The target was a UspA family nucleotide-binding protein from Halobacteria.

Target sequence: MSPRSTQPRSSFEDSPVDDPDRVPTVETVLVPVDGSDESTRAVEYAIAIADRYDAGLEALYVLGEEVVRAIEQERIEGDAVAENNRAYLQTIEEMATDRDVPVSTMIAYGFSTQRKTQHPGSVVLDVAEENDADFLVIPREPQTDEPDVLEKAAEYTLLYASQPVLSV

Starting minibinder sequence: SEEILEFLQFVIELYEKALSGEITPSKFKIKMMRLLKKGRKLLQPENEKEKKKLKEAFEAVKKSLDSPEEYKKTLEKIKKILKELQ

Predicted complex (target, then binder):
Amino acid sequence: MSPRSTQPRSSFEDSPVDDPDRVPTVETVLVPVDGSDESTRAVEYAIAIADRYDAGLEALYVLGEEVVRAIEQERIEGDAVAENNRAYLQTIEEMATDRDVPVSTMIAYGFSTQRKTQHPGSVVLDVAEENDADFLVIPREPQTDEPDVLEKAAEYTLLYASQPVLSV
Amino acid sequence: SEEILEFLQFVIELYEKALSGEITPSKFKIKMMRLLKKGRKLLQPENEKEKKKLKEAFEAVKKSLDSPEEYKKTLEKIKKILKELQ
Repeated sequence: MSPRSTQPRSSFEDSPVDDPDRVPTVETVLVPVDGSDESTRAVEYAIAIADRYDAGLEALYVLGEEVVRAIEQERIEGDAVAENNRAYLQTIEEMATDRDVPVSTMIAYGFSTQRKTQHPGSVVLDVAEENDADFLVIPREPQTDEPDVLEKAAEYTLLYASQPVLSV
Repeated sequence: SEEILEFLQFVIELYEKALSGEITPSKFKIKMMRLLKKGRKLLQPENEKEKKKLKEAFEAVKKSLDSPEEYKKTLEKIKKILKELQ
């Protein structure tokens, strides 16, 4: 028989993160994606984890460096980029919904090619902090001579995340 | 029942946090979808009025999940449903 607490907890409350009796839980899984097969495979793992923990999924589309530069130089509009990526993001939403996993999708604009103050991976971690993501699933990209933005973000996340990270 | 009233209060609190900017629309969607999932599993309406009003609440909330411009209108509808069930 457990010790009596001062107040019964509502069935509708979230678990307190700093409860010392708490077993590890996961409430929000963040997965950065770029439309690649590797990032889609990472989404599959992220959904499995979110399903197991009764958690939600945040999918963060990470724009390529040339796309970001074009937006900053006003050669294309950011809203047009979001619309062009909608089909891929909708596929992610359908994958999660098929497993009854709450899902939200977002696009990262978080670095600037004109200001060299922000690494693409810091954008992933900033989004994770802003949205209280407590588990990260990152795609493992093939190492190449010219790593893309998502590969750079994955390496940065592995080095600096305070949350649990799964590299798949 | 008291569980339904409590559930609707948590729904109201999430809208208020989103409208005040305390949580982002993305975080609101995740938290609200998780709350709705719990509600579908746990709530048992005791009469036809509760059943109808709970259904109305679920449908209204689901429609707002991707539409922050609908948060205020939906919040007011949920407050009305809560008042009608008290």

All structures and binding outcomes described here came from computation, not experiment.

## Variant 1: F58Y

With F58Y introduced, the predicted affinity of the binder for the target held steady. Neither phenylalanine nor tyrosine at this helix 3 position made lasting contact with the target, so the added hydroxyl had no partner across the interface. The starting design remained the baseline.

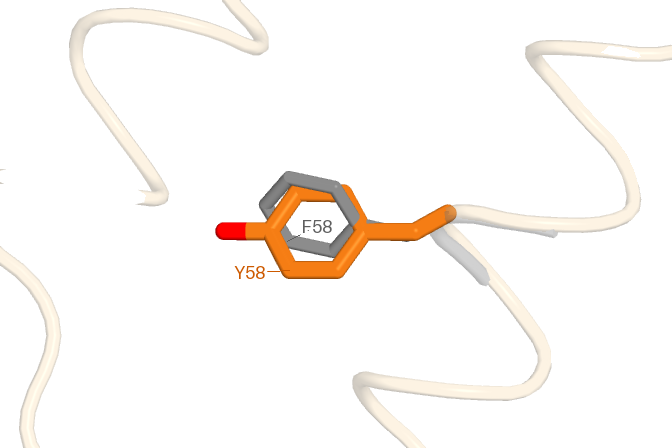
F58Y, with no target residue near enough to draw; close-ups show the old side chain in gray, the new one in orange and any target residues in blue. These views use one predicted model apiece and draw its polar contacts as dashes; the discussion ignores those that don't recur across predictions.

## Variant 2: K27E and K38S

Predicted binding after K27E and K38S deteriorated sharply, and both were discarded. In binder helix 2, Lys27 had rested against target Asn131 and formed a salt bridge with Asp132, while Lys38 had leaned on target Phe12. The variant could not be placed reliably on the target. A glutamate facing Asp132 plausibly turned attraction into repulsion, although neither mutation was tested alone.

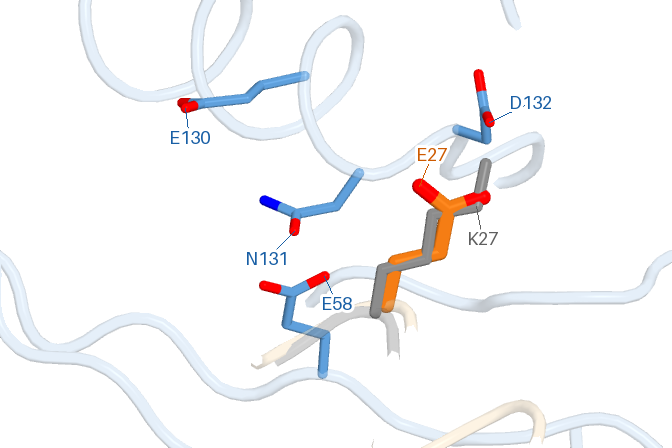
K27E with target Glu58, Glu130, Asn131 and Asp132.

## Variant 3: E3K and K38R

Modeled together, E3K and K38R appeared to leave binding unaffected. Position 3 in helix 1 only grazed target Phe12 with either side chain. Binder Arg38 kept the lysine's contact with Phe12 and added salt bridges to target Asp14 and Asp54 and a hydrogen bond to the target's Glu13 backbone. The cost of stripping water from these charges may have offset their attraction. The baseline stood.

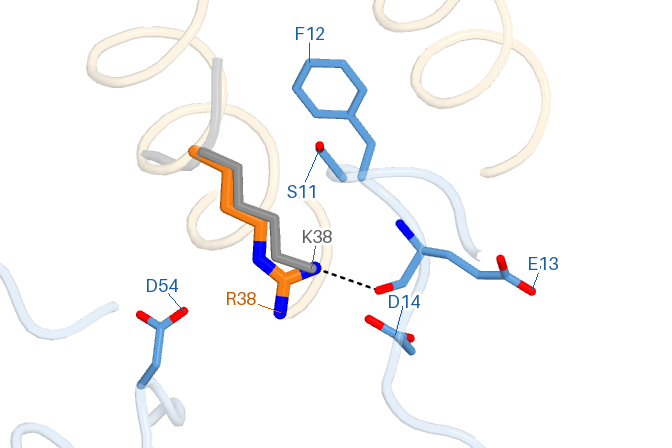
K38R with target Ser11, Phe12, Glu13, Asp14 and Asp54.

## Variant 4: F7D, S26Q and K31R

The variant with F7D, S26Q and K31R was predicted to bind about as well as the baseline and was not kept. In helix 1, Asp7 gave up the contact of Phe7 with target Phe12. In helix 2, Ser26 had hydrogen-bonded to target Glu58 and Ser104 and touched Met106, whereas Gln26 merely lay against the first two. Position 31 switched its salt bridge from target Asp14 to Glu27.

The binder also shifted, its Met33 reaching target Val103 and its Arg34 losing close packing with target Glu27. This rearrangement may have balanced losses with gains.

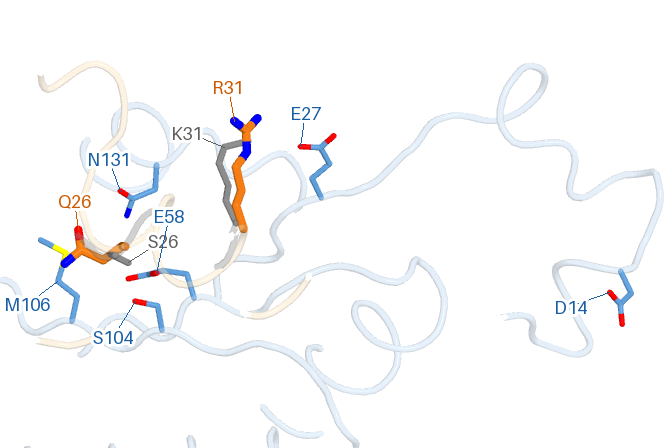
S26Q and K31R with target Asp14, Glu27, Glu58, Ser104 and Met106.

## Variant 5: F10L, K29E and L42E

The computed verdict on F10L, K29E and L42E was reduced binding, so the baseline stood. Phe10 in helix 1 had spanned target Ser10, Phe12 and Glu13, but the smaller leucine reached only Phe12. In helix 2, Glu29 hydrogen-bonded to target Ser104, where lysine had packed, and Glu42 kept little of the leucine's contact with Phe12.

New contacts from binder Met33 to target Val103 and binder Arg34 to target Ala55 did not compensate. Thinner nonpolar cover around Phe12 was a plausible cause, though no single mutation could be blamed.

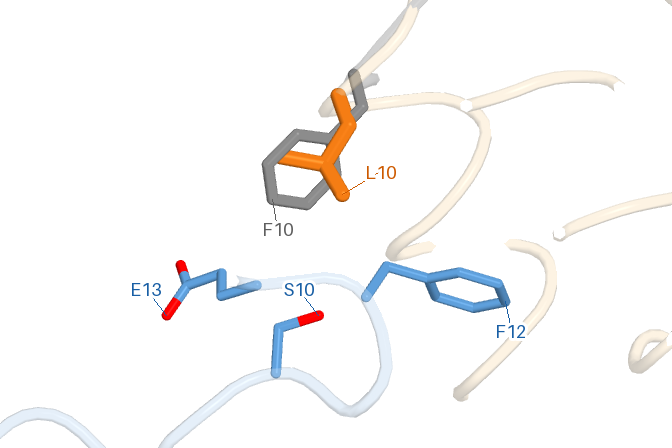
F10L with target Ser10, Phe12 and Glu13.

## Variant 6: K29P

With K29P introduced, predicted affinity fell steeply, and the mutation was dropped. Binder Lys29 had lain against target Ser104; with proline, no credible bound arrangement emerged. Proline lacks the backbone amide hydrogen that a helix needs, so it probably distorted helix 2, which carried most of the interface.

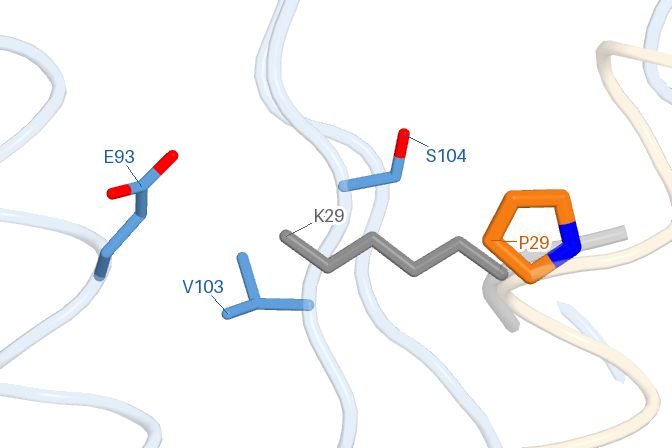
K29P with target Glu93, Val103 and Ser104.

## Variant 7: K17E

Predicted binding after K17E improved, and this variant became the baseline. Neither lysine nor glutamate at this helix 1 position engaged the target persistently, so the contacts did not explain the gain.

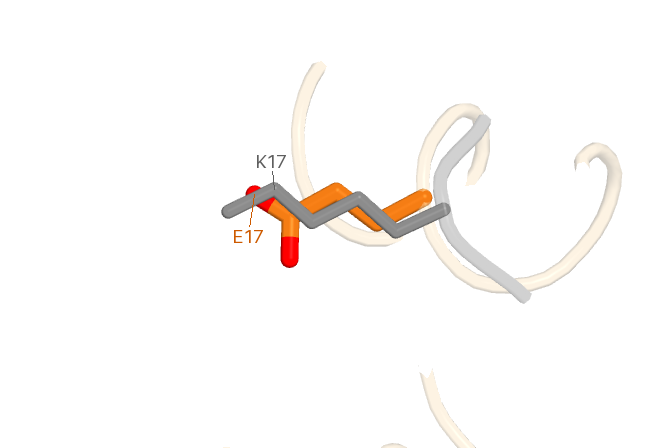
K17E, with no target residue close enough to show.

## Variant 8: L5K, F10K and L43Y

The mutations modeled here were L5K, F10K and L43Y, and they appeared to impair binding. Position 5 in helix 1 stayed clear of the target. Binder Lys10 lost the phenylalanine's contacts with target Ser10, Phe12 and Glu13, and Tyr43 in helix 2 lost the leucine's contact with Phe12.

Binder Glu6 and Phe7 also let go of Phe12, and Glu6 lost its hydrogen bond to target Ser10. Replacing a ring with a charge may have loosened this whole patch, but F10K was not tested alone. None of the three was kept.

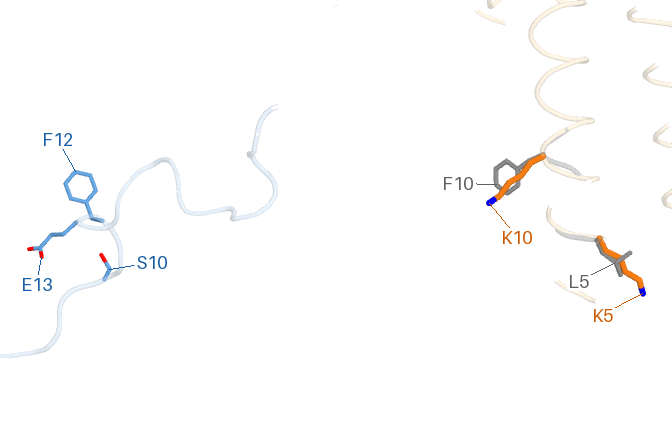
F10K and L5K with target Ser10, Phe12 and Glu13.

## Variant 9: E13P, L14I and L54I

The variant with E13P, L14I and L54I was predicted to be a better binder than the baseline and replaced it, carrying K17E along. Binder positions 13 and 14 in helix 1 and 54 in helix 3 had no lasting target contact before or after.

Elsewhere, binder Arg34 regained a salt bridge to target Glu27, and binder Leu42 met target Ser11. Binder Lys31 lost its salt bridge to target Asp14, and binder Lys38 lost a hydrogen bond to the target's Glu13 backbone. The benefit was presumably indirect and could not be assigned to one mutation.

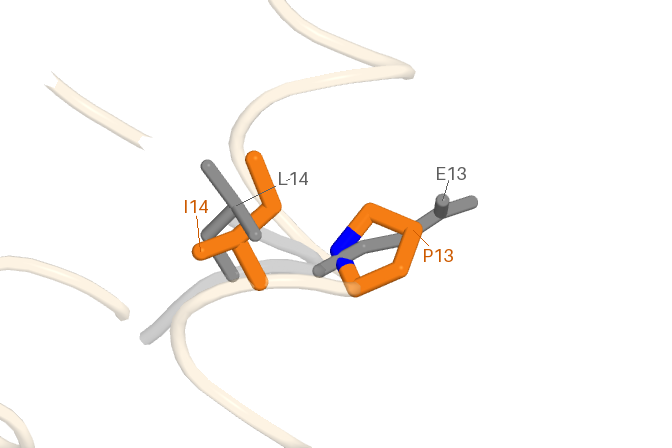
E13P and L14I, with no target residue near enough to draw.

## Variant 10: F7W, S26V and K37S

The computed verdict on F7W, S26V and K37S was greatly reduced binding, and the baseline stood. No dependable complex emerged. Binder Phe7 had touched target Phe12, binder Ser26 had hydrogen-bonded to target Glu58 and Ser104, and Lys37 in helix 2 had joined target Asp54 by a salt bridge and the Asp100 backbone by a hydrogen bond. Tryptophan's bulk, valine's missing hydroxyl and serine's lack of reach and charge could each have contributed.

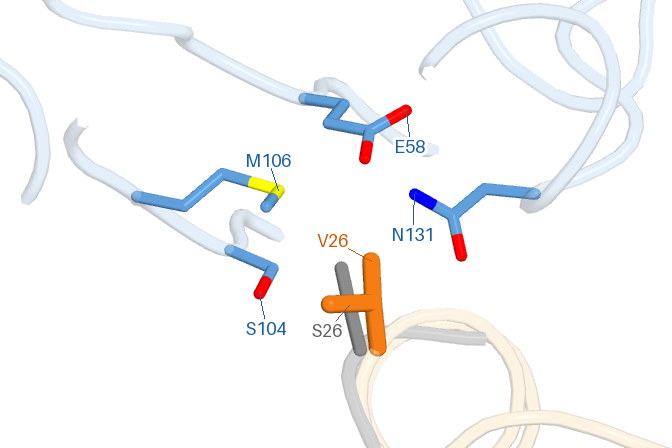
S26V with target Glu58, Ser104, Met106 and Asn131.

## Variant 11: F7K

With F7K introduced, predicted affinity fell, and the mutation was set aside. Lysine lost the ring's contact with target Phe12, and neighboring binder Glu6 detached from target Ser10 and Phe12. Because F7D had been tolerated alongside other mutations in variant 4, the damage may have reflected this wider loosening more than the missing ring itself.

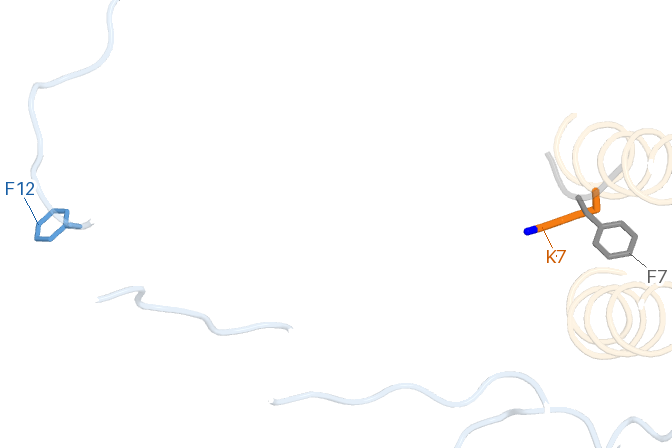
F7K with target Phe12.

## Variant 12: E6K and S26D

Modeled binding after E6K and S26D deteriorated, and neither was retained. Binder Lys6 lost the glutamate's hydrogen bond to target Ser10 and only brushed Phe12. Binder Asp26 still engaged target Ser104 and Met106, but set a negative charge beside Glu58, where serine had made a hydrogen bond.

Binder Phe10 and Leu42 also parted from target Ser10 and Phe12, respectively, and binder Lys29 lost a hydrogen bond to the target's Val103 backbone. Charge repulsion and a looser helix 1 were both plausible causes.

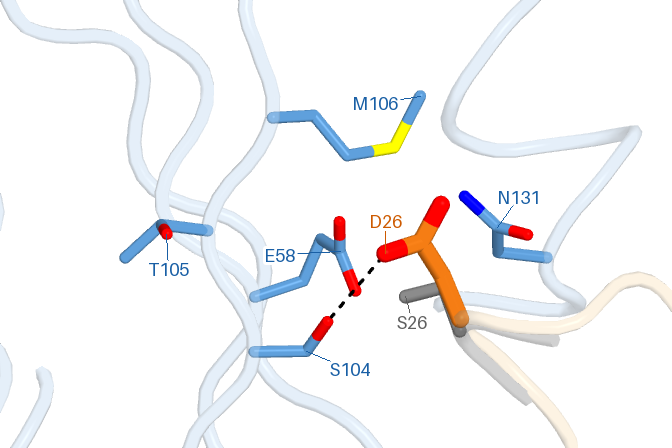
S26D with target Glu58, Ser104, Thr105, Met106 and Asn131.

## Variant 13: L36M and P45S

Modeled as a pair, L36M and P45S appeared to enhance binding, and both joined the baseline. Neither position 36 in helix 2 nor loop position 45 held a target contact, before or after. Binder Leu42 withdrew from target Ser11 and Phe12, and binder Leu43 from Phe12. These losses did not explain the gain, but suggested that those leucine contacts were dispensable.

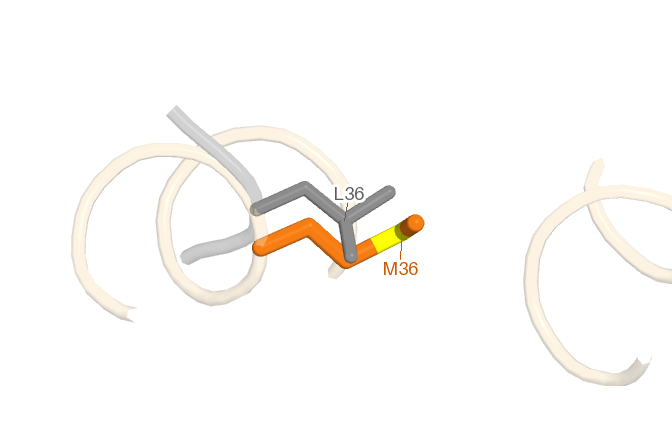
L36M, with no target residue close enough to show.

## Variant 14: I30N

The I30N variant was predicted to be a far worse binder than the baseline and was rejected. Ile30 in helix 2 had nestled against target Gly56, Pro102, Val103 and Ser104, whereas with asparagine the binder had no well-defined placement. A polar amide probably could neither reproduce this nonpolar packing nor replace its hydrogen bonds to water.

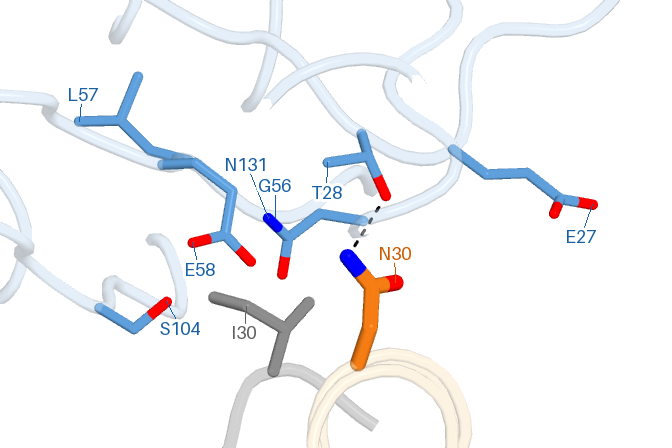
I30N with target Thr28, Gly56, Leu57, Glu58 and Ser104.

## Variant 15: K77I

The computed verdict on K77I was essentially unchanged binding, and it was not adopted. Neither side chain at this helix 4 position made sustained contact with the target, consistent with the neutral result.

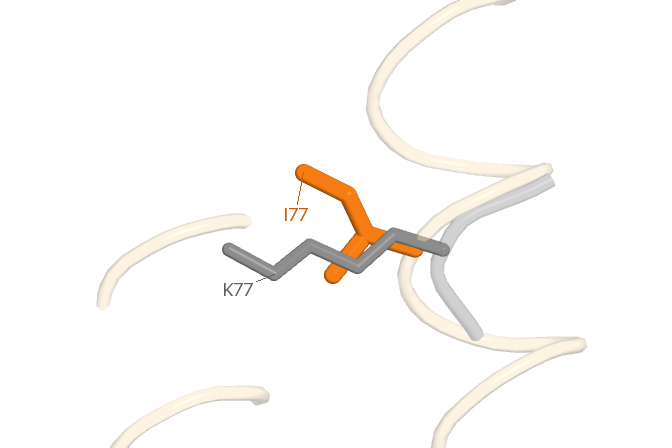
K77I, with no target residue near enough to draw.

## The final design and the target's preferences

The best design was variant 13, carrying E13P, L14I, K17E, L36M, P45S and L54I. It had a confidently modeled interface and was predicted to bind far better than the start, although none of these six residues steadily touched the target.

Final sequence: SEEILEFLQFVIPIYEEALSGEITPSKFKIKMMRLMKKGRKLLQSENEKEKKKIKEAFEAVKKSLDSPEEYKKTLEKIKKILKELQ

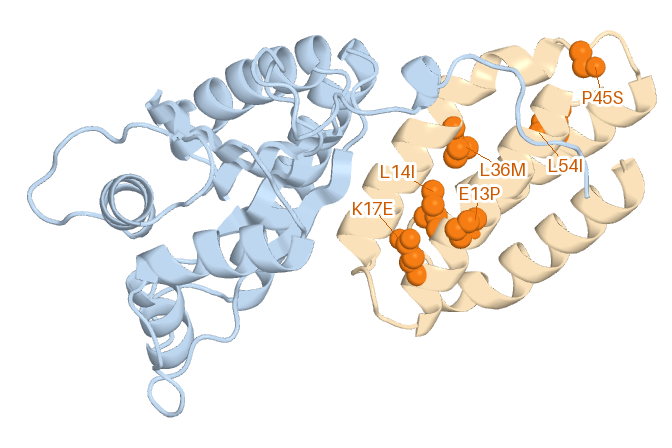
The final complex, with the target in pale blue, the binder in pale orange and side chains that differ from the start as orange spheres.

The predictions favored an unbroken helix 2 with a nonpolar center: binder Ile30 against the target's strands at Gly56, Val103 and Ser104, and binder Met33 on target Pro102. Small hydroxyl side chains suited the adjoining polar surface, where binder Ser26 bonded to target Glu58 and Ser104, and binder Thr24 to target Asn131. Long, positive side chains matched the acidic loops, with binder Lys27, Arg34, Lys37 and Arg40 meeting target Asp132, Glu27, Asp54 and Asp100, respectively. Binder Glu6, Lys38 and the aromatic Phe10 covered target Phe12.

The predictions disfavored lysine at binder position 7, proline at 29 and asparagine at 30. With less certainty, because the mutations came in groups, they also argued against acidic residues at 26 or 27, valine at 26, and replacing Glu6, Phe10 or Lys37. Extra salt bridges from position 38 brought no evident benefit; every predicted gain came from keeping the contact residues and changing positions outside the interface.